Mutating a minibinder against ribosomal protein bL25

The target was large ribosomal subunit protein bL25 from Deinococcales.

Target sequence: MELKAYNRQGTQDLAQKGLIPAVAYNKDKNISFAVEAKAFDRVFRAQSTHGLVELQLEGGETLPALVKSVQMDKRRRVPVHADFFLVTYGQEIEAPVPVHTTGKAKGVAENGGILDVLVHNLSIIAPGPRRIPAEIVVDVTKLDIGDVITAGDIQLPENIKLAVDPSLAVVTVLPPQKMAATSDEAEGSEQTAASAEE

Starting binder sequence: SYVMEEIEKIMDEIEVLLVKLNKKSPKRWKEFSKIFEKLVFYYNREKRRLSEEELEKFKKIVEELKEEIERVLRELQ

Predicted structure:
């Protein structure tokens, strides 16, 4: 999606013009500019951090970029500042990809556990911006209480690598809240009593 | 369209080749990456306006770029 980038010397007066301050950078470049808040919000709602943005500079140059981060006004729910990463073809791209689960965990359905998604965005390395997947889907059906899916257990699309330690825990099933709270106070006594009865 | 799918597949292949080229010759990589960047921008702006015949001509241009990069990679072997 295209996004017009206006020259700026500072951040004053931008809100009156419906603009927000933004920066785009990589190893070699750093540029400061402004974007229309409505146009940026539309792009970010459509693409989040995954879709290529064509930054159209006032000098006529267009730069490929990805949204890296967004600062939001929590009262108004509108963007107030945006960071972009400049993309260069032939350089691998590290990008965060949303993690979603599928299936119903055995530990949740049968044993009253709580599914805990420890990592909501998994950093990956792609050969180009079109190769960045929109999401990573993790099948949790076989997880029981205490089981963990690590980043290394997740299958990634062709030519995509992990950008994080493969041992990083991504999803687990926790014991029920009621049992955990009870165990904190009575753990030693109940365990000793249960063992004595057996 | 079918032709657009073919173009996009070739562009995906070029991206992988450019990663390989960057590792072997950053100077040659810089030349080809700028050419490819221009083709990607042109394609994204024009693909809905171009006729099937014009898309086939563009596909040939993208194929020629891929082949030239492959030739250069072989020379650097």
């Amino acid at each position: 999606m295209e996004l017009k980038a206006y020259n700026r010397q500072g951040t004053q007066d931008l809100a009156q013009k419906g603009l927000i301050p933004a920066v785009a950078y990589n190893k070699d470049k750093n540029i400061s500019f402004a974007v229309e808040a409505k146009a940026f919000d539309r792009v970010f709602r459509a693409q989040s951090t995954h879709g290529l943005v064509e930054l159209q500079l006032e000098g006529g140059e267009t730069l490929p970029a990805l949204v890296k981060s967004v600062q939001m006004d929590k009262r108004r729910r509108v963007p107030v500042h945006a960071d972009f990463f400049l993309v260069t073809y032939g350089q691998e791209i590290e990008a965060p990809v949303p993690v979603h689960t599928t299936g119903k965990a055995k530990g949740v359905a049968e044993n009253g556990g709580i599914l805990d998604v420890l990592v909501h965005n998994l950093s990956i390395i792609a050969p180009g911006p079109r190769r960045i997947p929109a999401e990573i889907v993790v099948d949790v059906t076989k997880l029981d209480i205490g089981d963990v899916i690590t980043a290394g257990d997740i299958q990634l699309p062709e030519n995509i690598k992990l950008a994080v330690d493969p041992s990083l825990a991504v999803v687990t099933v926790l014991p029920p809240q009621k049992m955990a709270a009870t165990s904190d106070e009575a753990e030693g006594s109940e365990q000793t009593a249960a063992s004595a009865e057996e | 369209s079918y032709v657009m799918e073919e173009i996009e597949k070739i562009m995906d292949e070029i991206e992988v080749l450019l990663v390989k080229l960057n590792k072997k010759s950053p100077k040659r990589w810089k030349e080809f990456s700028k050419i490819f960047e221009k083709l990607v921008f042109y394609y994204n702006r024009e693909k809905r306006r171009l006729s099937e015949e014009e898309l086939e001509k563009f596909k040939k241009i993208v194929e020629e770029l891929k082949e030239e990069i492959e030739r250069v990679l072989r020379e650097l072997q």

All structures and binding outcomes described here were predicted by computation, and none was measured in an experiment.

The first variant carried V16->R in the binder's first helix, where valine had rested against target P127. The mutation was predicted to be detrimental to binding relative to the starting design. No reliable bound structure emerged, but a long, charged arginine was probably a poor substitute for a small nonpolar group beside a proline ring.

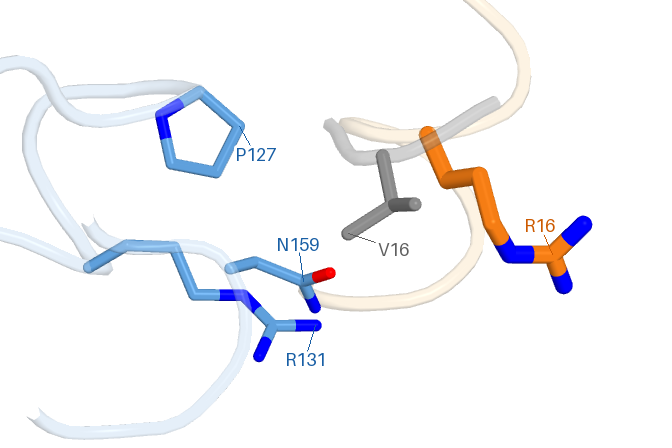
V16->R near target P127, R131 and N159, with the old side chain in gray, the new one in orange and target residues in blue. Dashes in these pictures mark polar contacts in a single prediction; only those that persist from model to model count as bonds in the text.

The next variant combined L18->Q and E37->W. Both original residues touched target Y89, and E37, on the second helix, also met target P64. The model suggested that the pair left affinity lower than before. The binder could not be placed with confidence. Added polarity at position 18 or an oversized ring at 37 might have disturbed the fit around Y89.

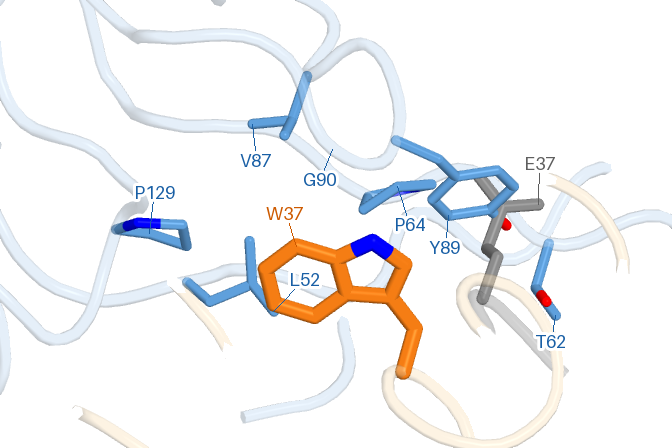
E37->W near target T62, P64 and Y89.

E15->K and L18->V changed two first-helix residues that lay against target Y89, with E15 also forming a salt bridge to target R130. Binding was expected to fall sharply below that of the starting design. The bound arrangement was uncertain. Repulsion between lysine and R130 was a plausible cause, although the shorter valine could also have contributed.

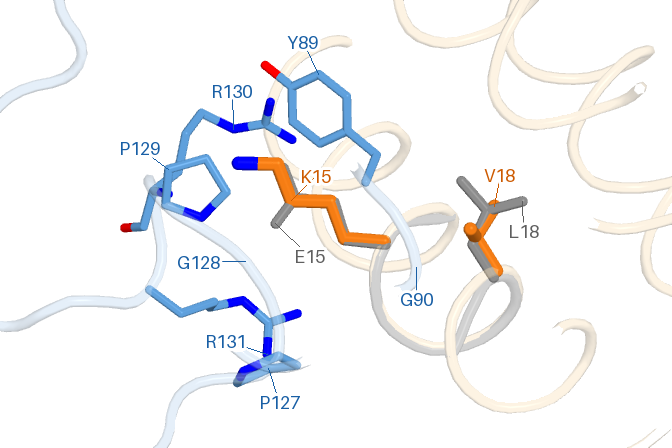
E15->K and L18->V laid onto the earlier design's pose, near target Y89 and R130.

V40->Y replaced a second-helix contact with target Y89, while E63->I changed a third-helix residue with no consistent target contact. This binder was predicted to underperform the starting design. Its contacts could not be established, though tyrosine may have needed more room than valine had occupied.

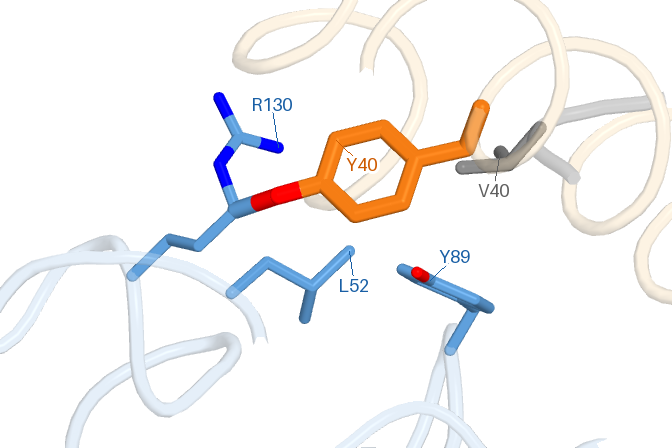
V40->Y near target L52, Y89 and R130.

N22->V came with F41->Y. Binder N22, on the first helix, hydrogen-bonded to the backbone of target G90, and F41, on the second, covered target E54, T62, L63 and P64. Together the mutations made the predicted interaction weaker. No dependable complex resulted. Valine's side chain cannot hydrogen-bond, and tyrosine's hydroxyl can be costly to bury, so either might have mattered.

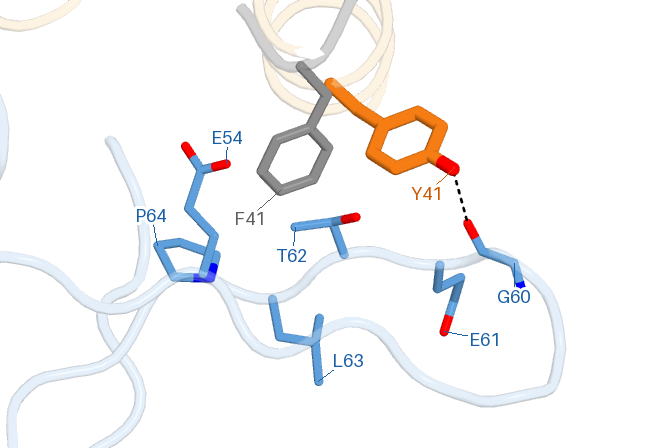
F41->Y near target E54, T62, L63 and P64.

V19->Y and F36->Y put a tyrosine on each of the first two helices. Binder V19 had nestled against target G90, E92 and P127, and F36 against target Y89. The pair was predicted to harm binding. The binder's placement was unresolved, leaving crowding at 19 and an unsatisfied hydroxyl at 36 as possible explanations.

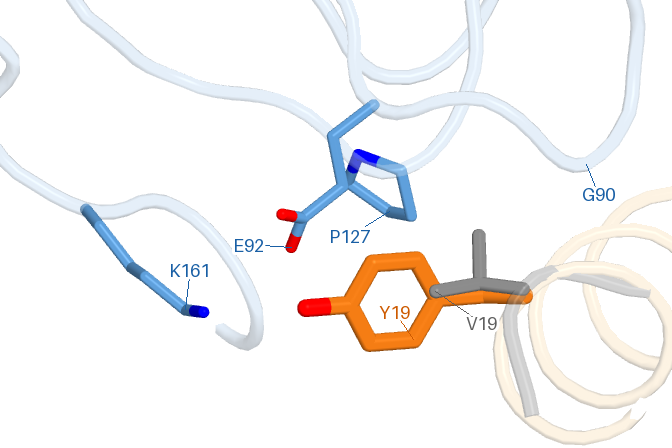
V19->Y laid onto the earlier design's pose, near target G90, E92 and P127.

In the variant with N22->M and R45->K, the asparagine bonded to target G90 changed along with a second-helix arginine. That arginine formed salt bridges with target E2 and E54 and a hydrogen bond with T62. Modelled affinity came out lower, so the starting design remained the best design so far. No trustworthy structure was obtained. Lysine kept the charge but perhaps could not span several partners as arginine did, and methionine lacked asparagine's amide.

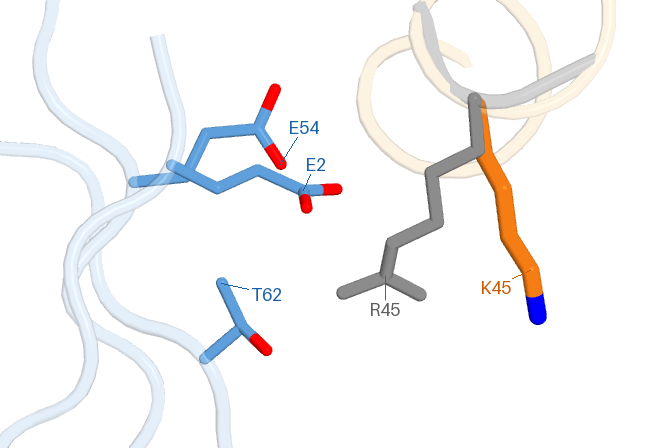
R45->K laid onto the earlier design's pose, near target E2, E54 and T62.

E8->D and K20->E both lay on the first helix, where E8 only grazed target R130 and K20 had no lasting target contact. Binding was expected to increase greatly, and both mutations were carried forward. D8 formed a salt bridge with R130 and hydrogen-bonded to it through its own backbone. Binder E15 gained contact with target G128, while hydrogen bonds from binder D12 to target R131 and binder R45 to target T62 disappeared. The shorter acid may have positioned its charge better, but K20->E also made the helix more negative, so neither could take sole credit.

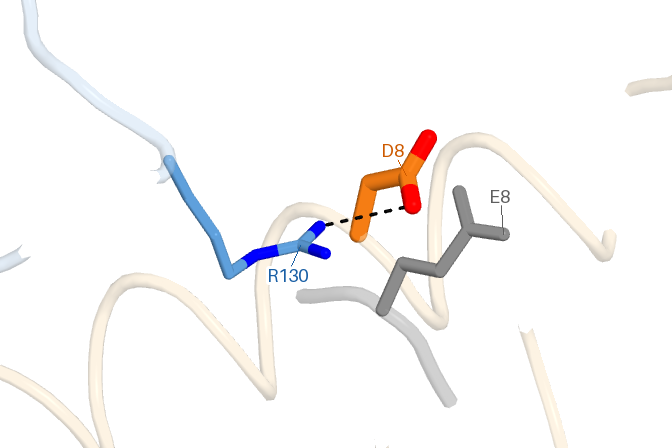
E8->D beside target R130.

S33->A removed a hydroxyl from a second-helix residue that pressed against target Y89. This binder was predicted to outbind the best design so far, and the mutation was kept. Alanine only brushed Y89, so added contact did not explain the gain. Its preference for helices, or the removal of a partly buried polar group, might have helped.

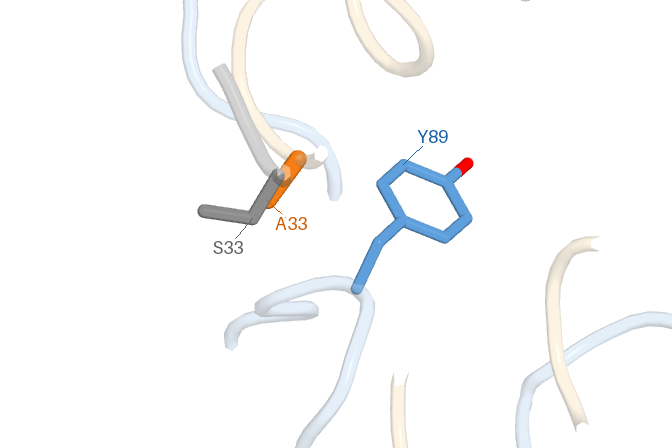
S33->A beside target Y89.

D8->Q and D12->W replaced two first-helix acids. D8 had engaged target R130, and D12 had formed salt bridges with target R130 and R131. Relative to the best design so far, the pair made the computed interaction much weaker. Q8 held no stable contact, W12 merely leaned on R131, and binder M11 and E15 lost their packing against R130. E15 also parted from target G128. These arginines apparently needed negative partners, which an amide and an aromatic ring could not supply.

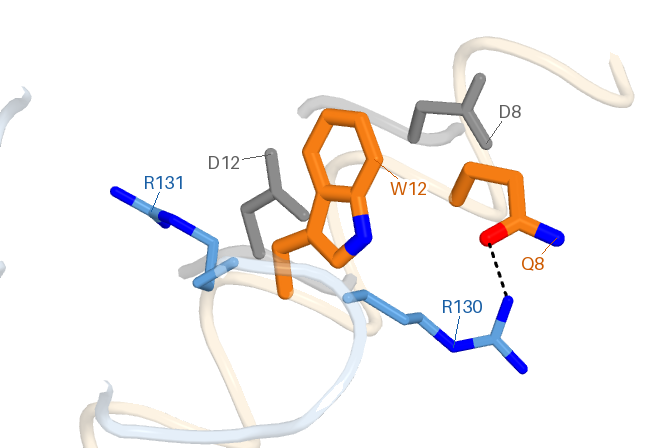
D12->W and D8->Q near target R130 and R131.

V19->A shortened the binder residue touching target G90, E92 and P127, while E37->L replaced the acid lying against target P64 and Y89. The combination was predicted to be highly detrimental to binding. It gave no convincing bound arrangement. Alanine may have left a gap, or branched, nonpolar leucine may have fitted poorly in glutamate's place.

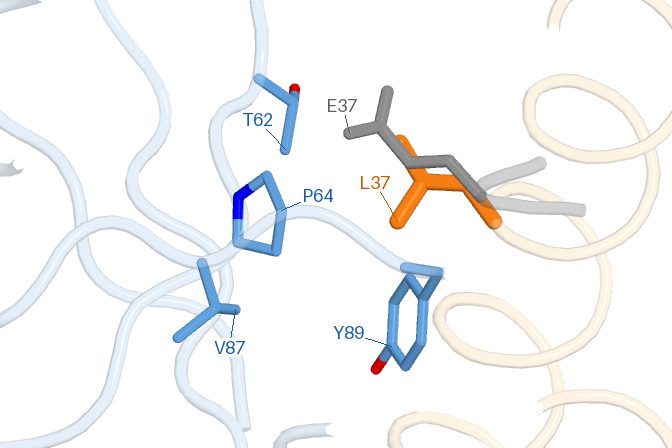
E37->L near target P64, V87 and Y89.

R48->E reversed a second-helix charge that had no regular contact with the target. The model suggested that this left affinity about where it was, and the mutation was not adopted. Glutamate found no steady partner either, so the position was probably too remote to matter much.

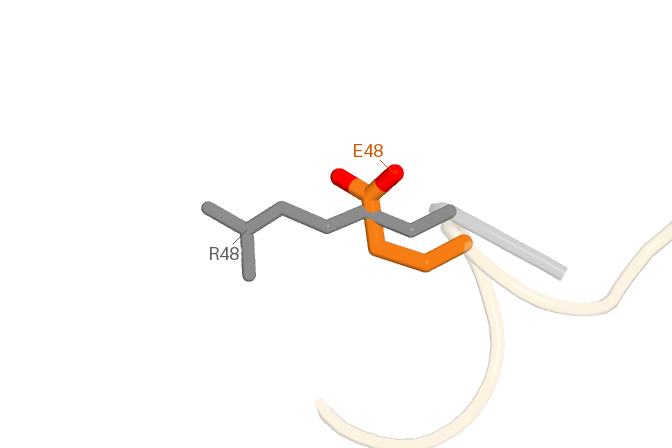
R48->E, with no target residue close enough to be drawn.

F36->L and E37->D trimmed neighboring binder side chains that both touched target Y89, with E37 also reaching target P64. Binding was expected to drop far below that of the best design so far. New contacts could not be assigned reliably, but losing an aromatic ring and shortening the acid may have left Y89 poorly enclosed.

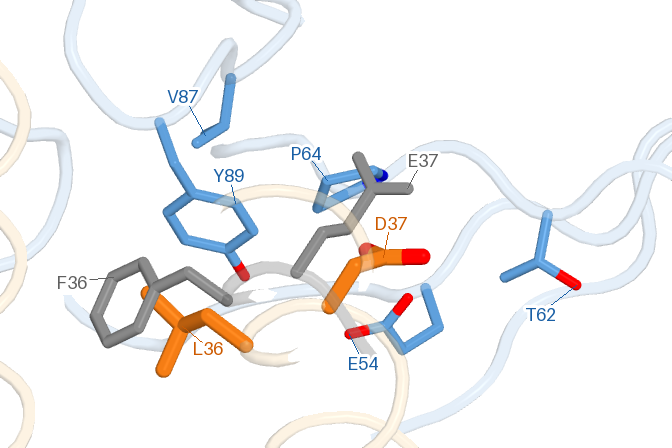
E37->D and F36->L near target P64 and Y89.

E15->Q was paired with N22->D. Binder E15 now lay against target Y89, G128 and R130 and hydrogen-bonded to the R130 backbone, while N22 bonded to the backbone of target G90. This binder was predicted to underperform the best design so far by a wide margin. Its position on the target was uncertain. Neutral glutamine may have been a weaker hydrogen-bond acceptor, and aspartate could not donate a bond as asparagine can.

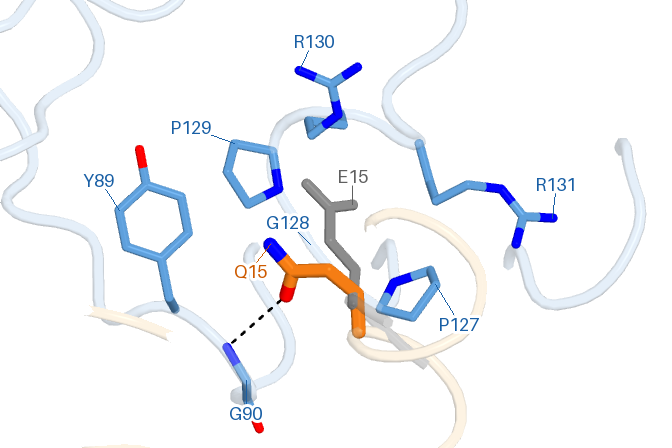
E15->Q near target Y89, G128 and R130.

W29->R came with K66->A. Binder W29, on the second helix, touched target T88 and G90 and hydrogen-bonded to the Y89 backbone, whereas third-helix K66 had no persistent target contact. The pair made the predicted interaction stronger, and both were kept. R29 preserved the backbone bond and the G90 contact, and binder A33 settled against Y89. Binder N22 lost its bond to G90, while binder K23 no longer sat near the like charge of target K161. Closer packing or reduced repulsion may have helped, although the two mutations were not tested separately.

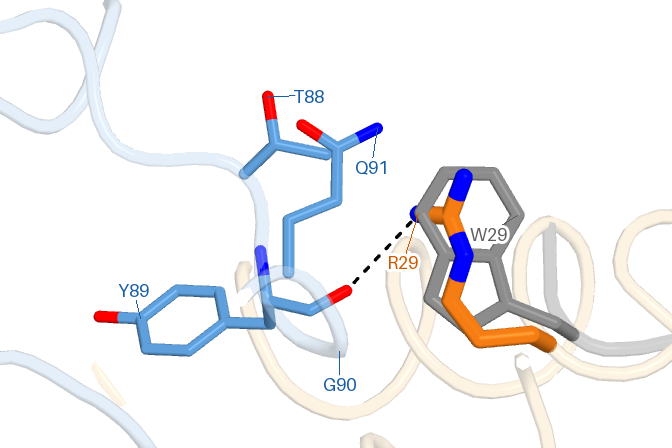
W29->R near target T88, Y89 and G90.

D8->E lengthened the acid paired with target R130, and E15->Y replaced the glutamate now tucked against target Y89, G128, P129 and R130. Relative to the best design so far, the pair was predicted to be very damaging to binding. No credible complex emerged. Tyrosine probably could not reproduce glutamate's bond to the R130 backbone, and the longer acid at 8 may have loosened its salt bridge.

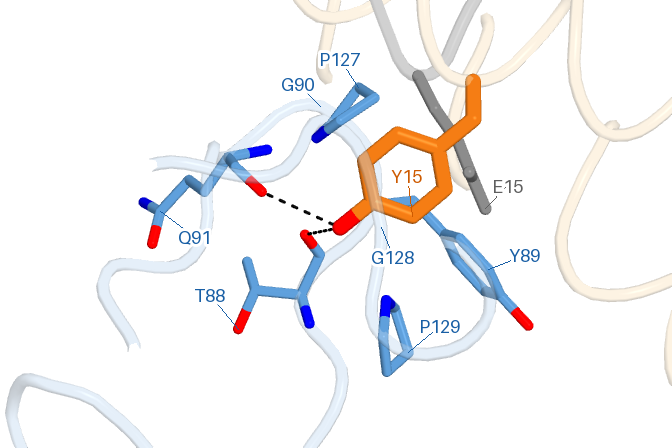
E15->Y near target Y89, G128 and P129.

Another variant joined E15->Y, at that same site between target Y89 and R130, with M11->W, where a first-helix methionine rested on R130. The model suggested much lower affinity. The binding geometry was unresolved, but two large rings could have crowded this region. Both variants containing Y15 fared badly, which cast suspicion on it without isolating it.

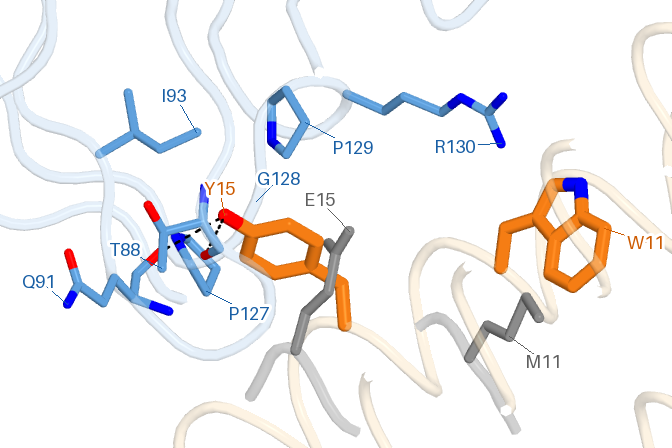
E15->Y and M11->W near target G128, P129 and R130.

M11->E alone placed an acid where methionine had lain against target R130. Binding was expected to decrease relative to the best design so far. E11 did form a salt bridge with R130, but binder D8 exchanged its backbone hydrogen bond to R130 for a packing contact, and binder D12 stopped packing against target R131. The added charge seemingly disturbed an arrangement that methionine's nonpolar surface had supported.

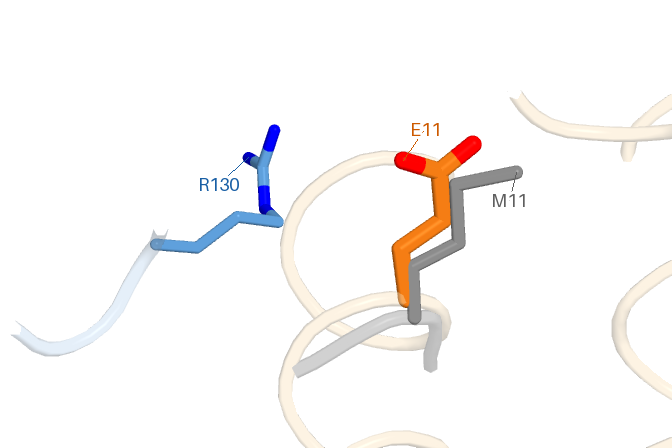
M11->E beside target R130.

The best design overall carried E8->D, K20->E, W29->R, S33->A and K66->A. It was predicted to bind far better than the starting design, with a confidently modelled interface.

Final binder sequence: SYVMEEIDKIMDEIEVLLVELNKKSPKRRKEFAKIFEKLVFYYNREKRRLSEEELEKFKKIVEELAEEIERVLRELQ

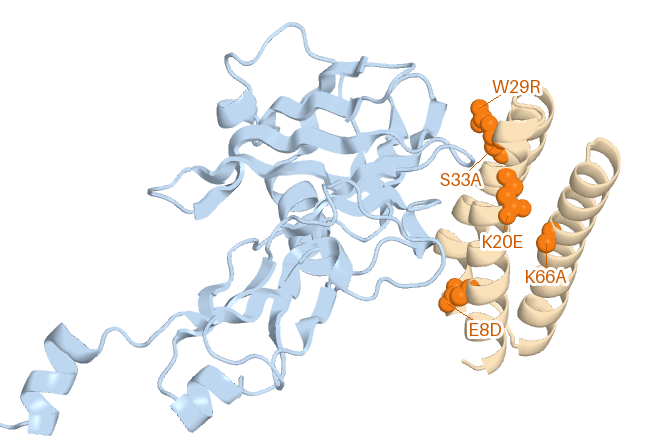
The whole final complex, with the target in pale blue, the binder in pale orange and side chains that differ from the start as orange spheres.

The predictions favored a first helix that met target R130 and R131 with aspartates at 8 and 12 and a flexible, nonpolar methionine at 11. Glutamate at binder position 15 linked the R130 backbone to target Y89, and compact valines at 16 and 19 covered target P127. Around Y89, the favored binder offered nonpolar L18 and F36, a small A33, the long acid E37 and a hydrogen-bond donor at 29, where arginine served. Its aromatic F41 covered target T62 to P64, and its R45 paired with target E2 and E54.

The predictions argued against an extra acid at binder position 11 and an arginine at 16. Less directly, because the evidence came from paired mutations, they also disfavored removing the acids at 8, 12 and 15, introducing bulky rings at 11, 19 or 40, and replacing L18, F36, E37, F41 or R45 with the alternatives tried.